User: Which surface of its target does this nanobody cover? The target is an integron-associated effector binding protein domain-containing protein from Secundilactobacillus paracollinoides.

Target: MFEKEFLTMTPYKIETRDAFTVYAIGTQLSLGNHDFSAIFKEKRTFEKQLKDDGIQAKLDAGATSDLHYAINESYHHKMMYYLGVDADHALTGDEAGRLIEFPAGPYLVVPHAAADVDTLRNELSGTTFGDIIGRLEGYAYVGGPNAVAETGTNDQGLVTGEMLVPLVEQ

Starting nanobody: QVQLVESGGGLVQPGRSLRLSCAASGYVLAFLFVAWYRQAPGKQRELVASISDDGGTDYADSVKGRFTISRDNGKNTVYLQMNSLKPEDTAVYYCNVVLQNYWGQGTQVTVSS

Reply: It covers the target's helical residues F36 and F129 to G134, a patch from S74 to M79, and L31, Y141 and V142. Numbering runs sequentially along each chain, with no antibody scheme. All structures and verdicts on binding here come from computation, not measurement.

User: Taking the starting nanobody as the running best, what do the mutations D54P and L99I do?

Reply: They are predicted to weaken binding. In CDR2, D54 hydrogen-bonds to target H77, which proline's side chain cannot do. In CDR3, L99 packs against target N72, M79 and F129. The variant has no reliable pose, so the cause is unclear.

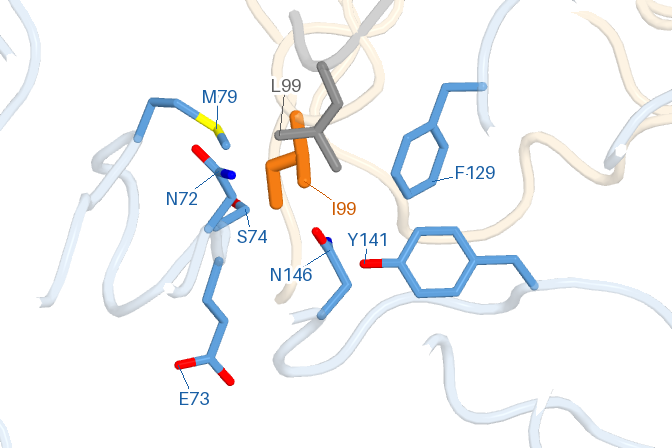
L99I is overlaid on the earlier pose near target N72, M79 and F129, with the old side chain gray, the new one orange and target residues blue. Here and below, any dashes link polar atoms that lie close in one sampled model; some don't hold up in repeat predictions, and the text doesn't count them.

User: What about G26M with F31L, both in CDR1?

Reply: This pair is predicted to be deleterious. G26 grazes target I133, G134, A140 and Y141, while F31 rests on target V142. Methionine may crowd its site, but the variant cannot be placed with confidence.

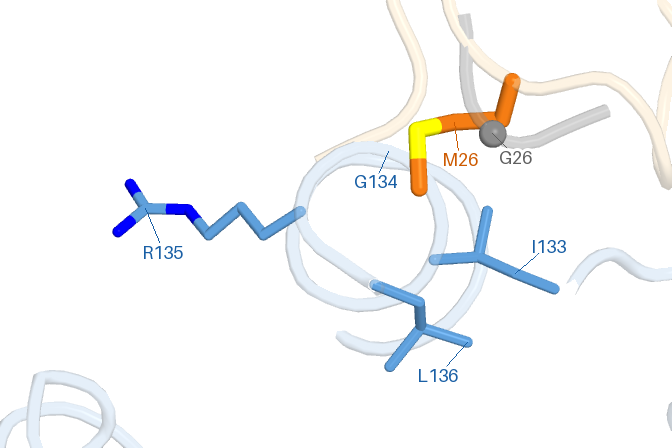
G26M is overlaid on the earlier pose beside target I133, G134 and R135.

User: And V28P with G56R?

Reply: The prediction is that they are harmful. In CDR1, V28 packs on target V142 and forms a backbone hydrogen bond with target Y141. G56, in CDR2, only brushes target H77. Proline lacks a backbone NH and might disrupt that bond, though no dependable pose confirms this.

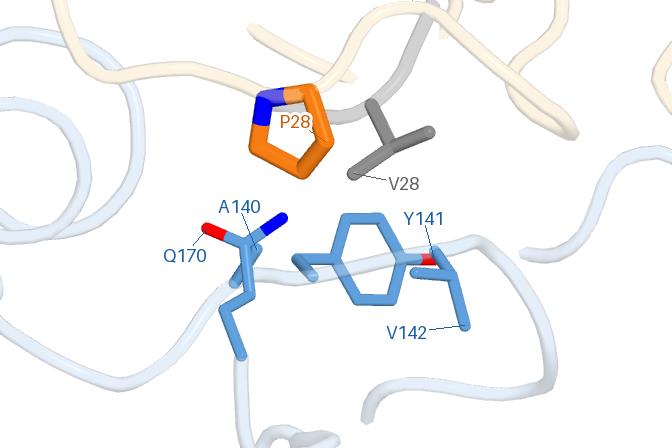
V28P is overlaid on the earlier pose near target Y141 and V142.

User: How does V28T with N101D fare?

Reply: It is predicted to be damaging. Threonine puts a hydroxyl on the side chain that meets hydrophobic target V142. N101, in CDR3, lightly touches target F36, N122 and G126, and aspartate adds a charge there. The new contacts are uncertain.

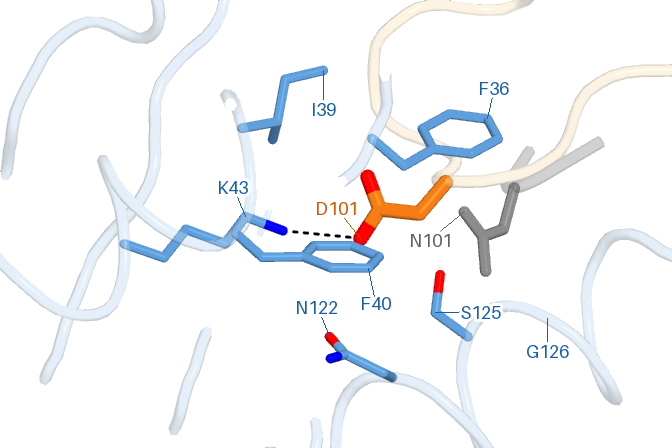
N101D is shown near target F36, N122 and G126.

User: What does Y102N do alone?

Reply: It is predicted to weaken binding. This CDR3 tyrosine lies against target G130, where the lack of a side chain lets a ring approach the helix. Asparagine probably covers that spot less well, although its pose is unresolved.

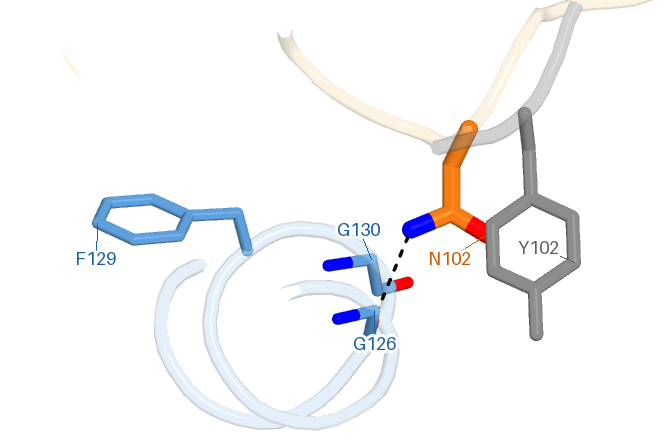
Y102N is shown with target G126, F129 and G130.

User: What happens with F33H and D53E?

Reply: Together they are predicted to be neutral, so neither is kept. In CDR1, F33 packs on target L31, S74, K78 and M79. Histidine keeps L31 and M79, trades K78 for H77 and hydrogen-bonds to S74. In CDR2, E53 retains aspartate's bond to target S74 and reaches Y75 and the H76 backbone. Gains and losses may cancel.

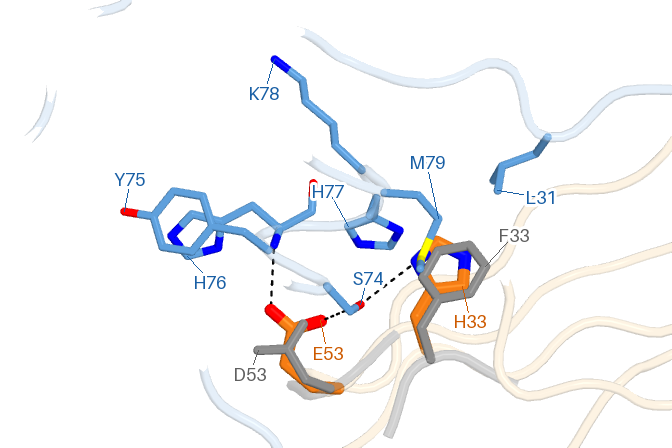
F33H and D53E are shown with target L31, S74 to K78, and M79.

User: And F33Q with D54E?

Reply: These are predicted to be tolerated, with no gain. Glutamine removes the ring lying on target L31 and M79, and glutamate lengthens the acid that bonds to target H77. With no trustworthy pose, the verdict is doubtful, and the starting nanobody stays the running best.

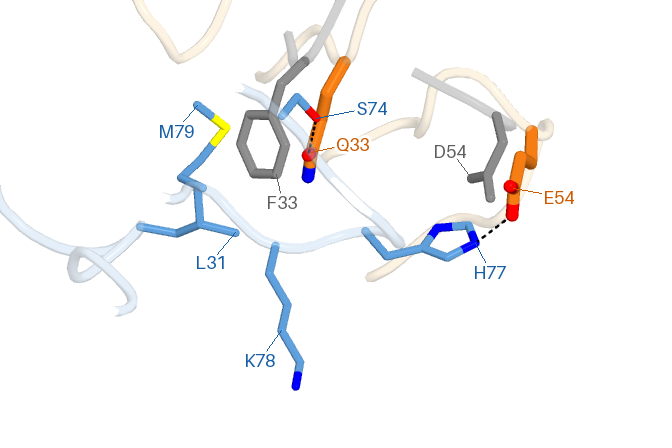
F33Q and D54E are shown near target L31, H77 and M79.

User: What about F31H with N101D?

Reply: This variant is predicted to be highly advantageous and becomes the running best. H31 touches target V142 less than phenylalanine does, while D101 now packs on target F36. Elsewhere, binder L99 gains target L31 and F36, D53 bonds to the target H77 backbone, and V98 loosens from target M79. CDR3 seems to settle differently, but neither mutation can take sole credit, especially as N101D fares poorly alongside V28T.

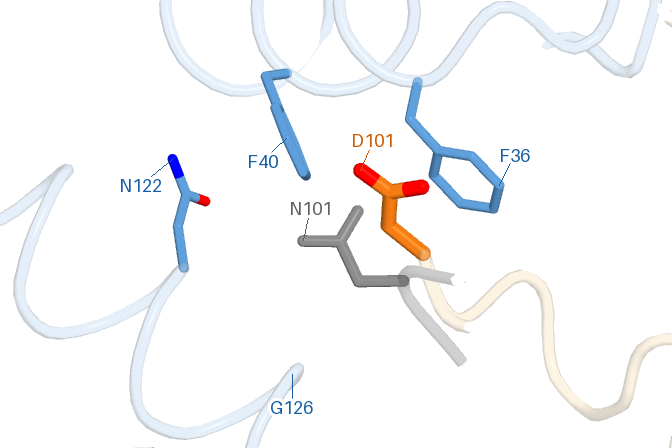
N101D is shown with target F36, F40, N122 and G126.

User: What does D53E do by itself on that background?

Reply: It is predicted to be beneficial, and joins the running best. Both acids pack on target S74 and Y75 and hydrogen-bond to S74 and the backbone of H76 and H77. The contacts do not explain the gain, though the longer chain might reach them with less strain.

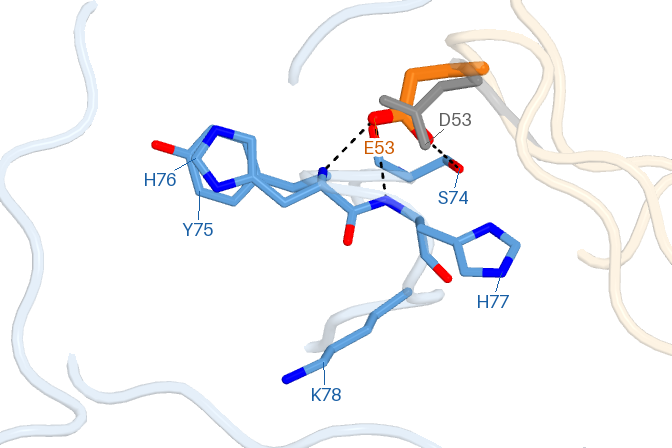
D53E is shown beside target S74, Y75, H76 and H77.

User: How about S52W with N96H?

Reply: They are predicted to weaken binding greatly. In CDR2, tryptophan packs on target H77 and K78 but gives up serine's hydrogen bond to H77. In CDR3, H96 meets target F36, where asparagine has no steady contact. Either larger side chain may crowd the interface.

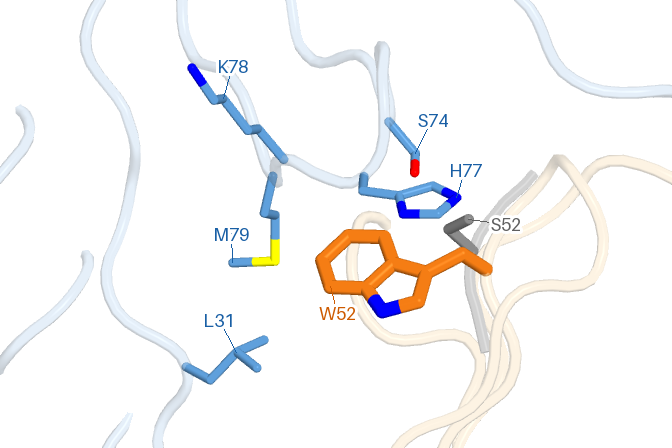
S52W is shown near target H77 and K78.

User: And L32T?

Reply: It is predicted to be very harmful. This CDR1 leucine packs on target Y141 and V142. Threonine is shorter and more polar, so it plausibly fits that hydrophobic patch poorly, but no firm pose emerges.

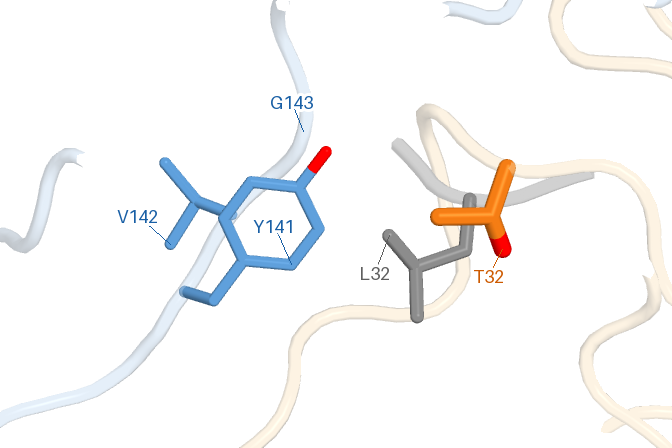
L32T is shown with target Y141, V142 and G143.

User: What about E53D with V98D?

Reply: The pair is predicted to be harmless, but is not kept. D53 makes the same contacts as glutamate. V98, in CDR3, skims target M79, and aspartate also skims target S74, Y141 and N146. Since glutamate is favored at 53 when changed alone, D98 may offset a loss there.

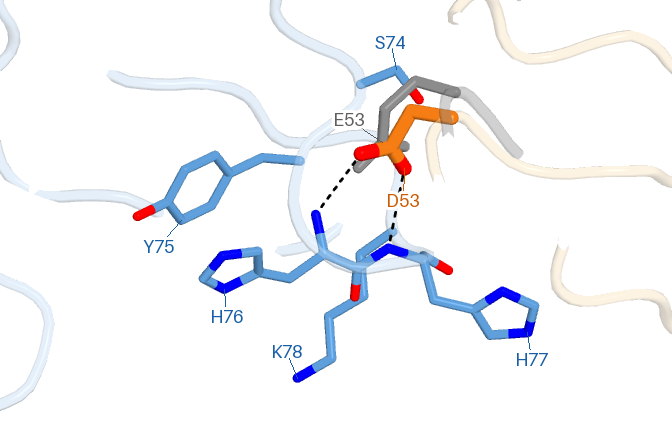
E53D is shown beside target S74, Y75, H76 and H77.

User: How does E53Y compare?

Reply: A severely deleterious effect is predicted. Tyrosine's bulky ring probably cannot reproduce the carboxylate's hydrogen bonds to target S74 and the H76 and H77 backbone. The variant's placement is uncertain.

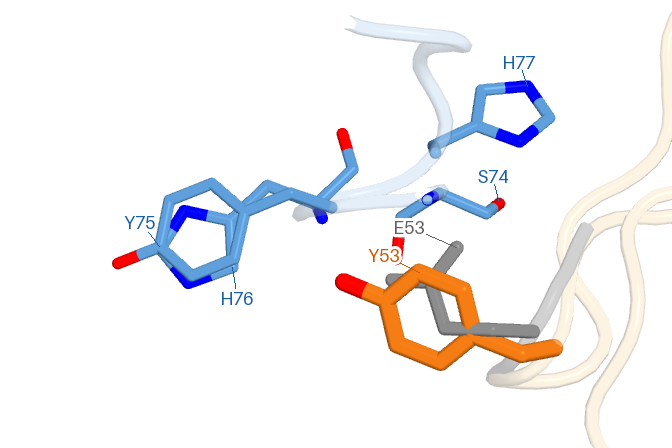
E53Y is overlaid on the earlier pose near target S74 to H77.

User: And L32M?

Reply: It is predicted to be very damaging. Methionine keeps target Y141 and V142 and adds G143, so lost contacts are not the explanation. Taken with L32T, this suggests that leucine's particular shape matters.

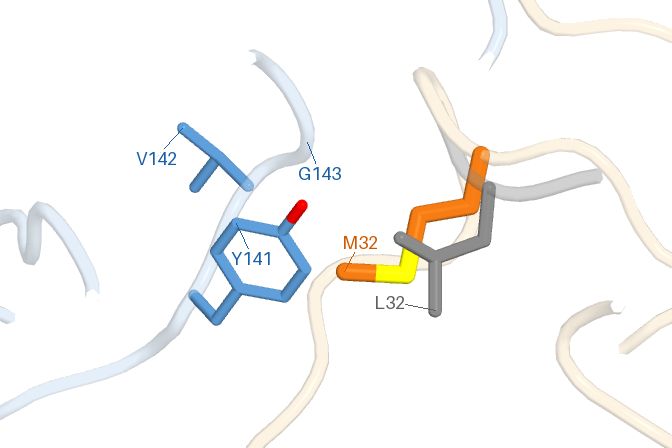
L32M is shown with target Y141, V142 and G143.

User: What do G56F and V98N do?

Reply: They are predicted to strengthen binding greatly, and both enter the running best. F56 packs against target H77, which glycine hardly reaches. N98 hydrogen-bonds to target Y141, as valine's side chain cannot. Binder S52 loses its bond to H77. Ring packing and the new polar link may both help, but their shares are unknown.

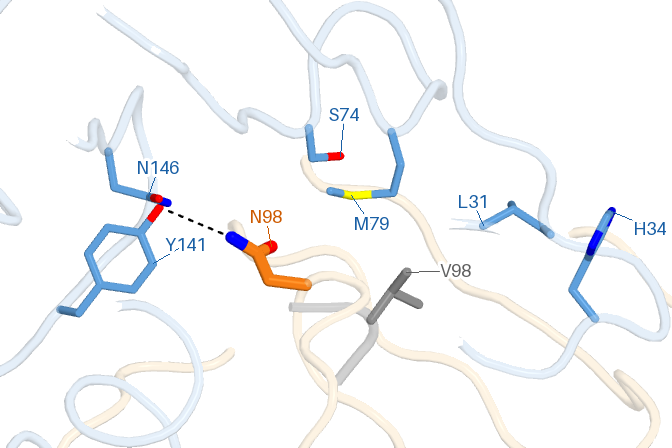
V98N is shown near target M79, Y141 and N146.

User: What about Y27T with D101T?

Reply: The combination is predicted to be highly damaging. In CDR1, Y27 packs on target F129, I133 and Y141 and bonds to the F129 backbone, while D101 lies against target F36 and F40. Threonine is probably too short to replace tyrosine, but both sites change and the pose is unreliable.

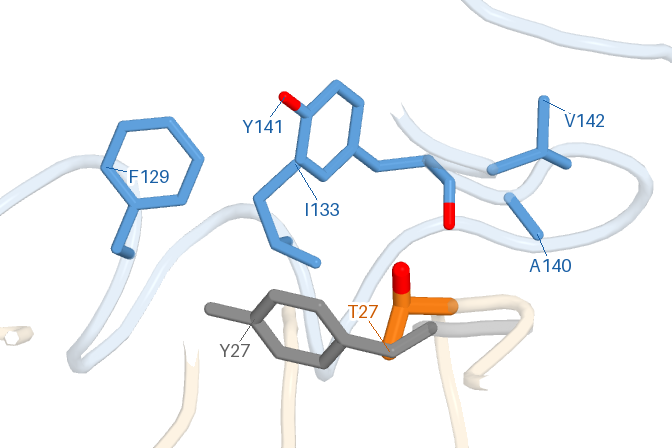
Y27T is overlaid on the earlier pose near target F129, I133 and Y141.

User: And G26R with E53T?

Reply: This variant is predicted to weaken binding. R26 keeps glycine's backbone bond to target Y141, packs on target I133, G134 and L136, and bonds to the backbone of the last two. T53 holds target S74 and H76 but loses Y75, H77 and the hydrogen bond to S74. Binder Y27 also loses its bond to target F129, while binder Q3, H31 and F33 gain or exchange bonds. The losses may outweigh the additions.

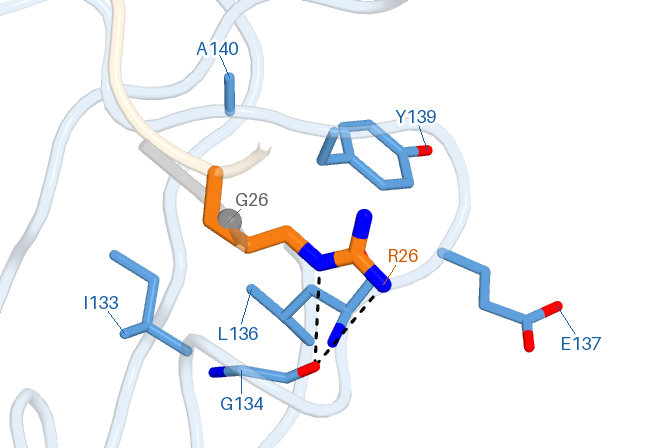
G26R is shown near target I133, G134 and L136.

User: Which design comes out best overall?

Reply: It carries F31H, D53E, G56F, V98N and N101D, and is predicted to bind far better than the start, with a confidently modelled interface.

Final nanobody: QVQLVESGGGLVQPGRSLRLSCAASGYVLAHLFVAWYRQAPGKQRELVASISEDGFTDYADSVKGRFTISRDNGKNTVYLQMNSLKPEDTAVYYCNVNLQDYWGQGTQVTVSS

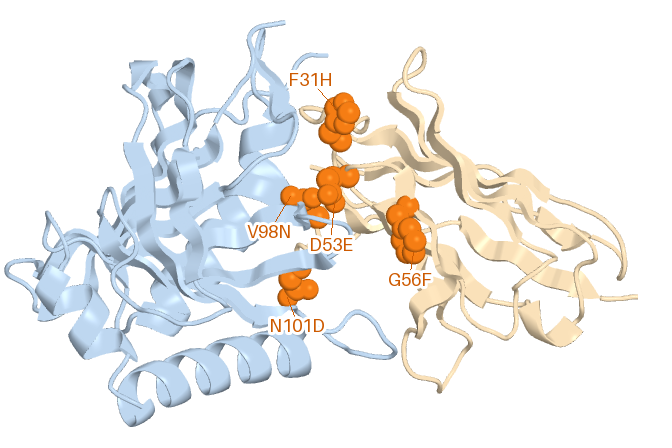
The final complex shows the target in pale blue, the binder in pale orange and the changed side chains as orange spheres.

User: So what does this target want from a binder?

Reply: The predictions favor a CDR1 whose backbone at 26 and 28 pairs with target Y141, with Y27 against target F129 and I133, and leucine at 32 on target Y141 and V142. In CDR2, they favor glutamate at 53 bonding to target S74 and the adjoining loop backbone. In CDR3, L99 meets the target's hydrophobic L29, L31, F36 and M79, and Y102 covers target G130.

Two further changes are supported only as pairs: H31 with D101, the latter by target F36 and F40, and an aromatic F56 on target H77 with a polar N98 reaching target Y141.

The predictions disfavor threonine or methionine at 32, tyrosine at 53 and asparagine at 102. Prolines at 28 or 54, bulk at 26, 52 or 96, and threonine at 27 are also suspect, though each appears only alongside another mutation. Extra contacts alone do not ensure better predicted binding.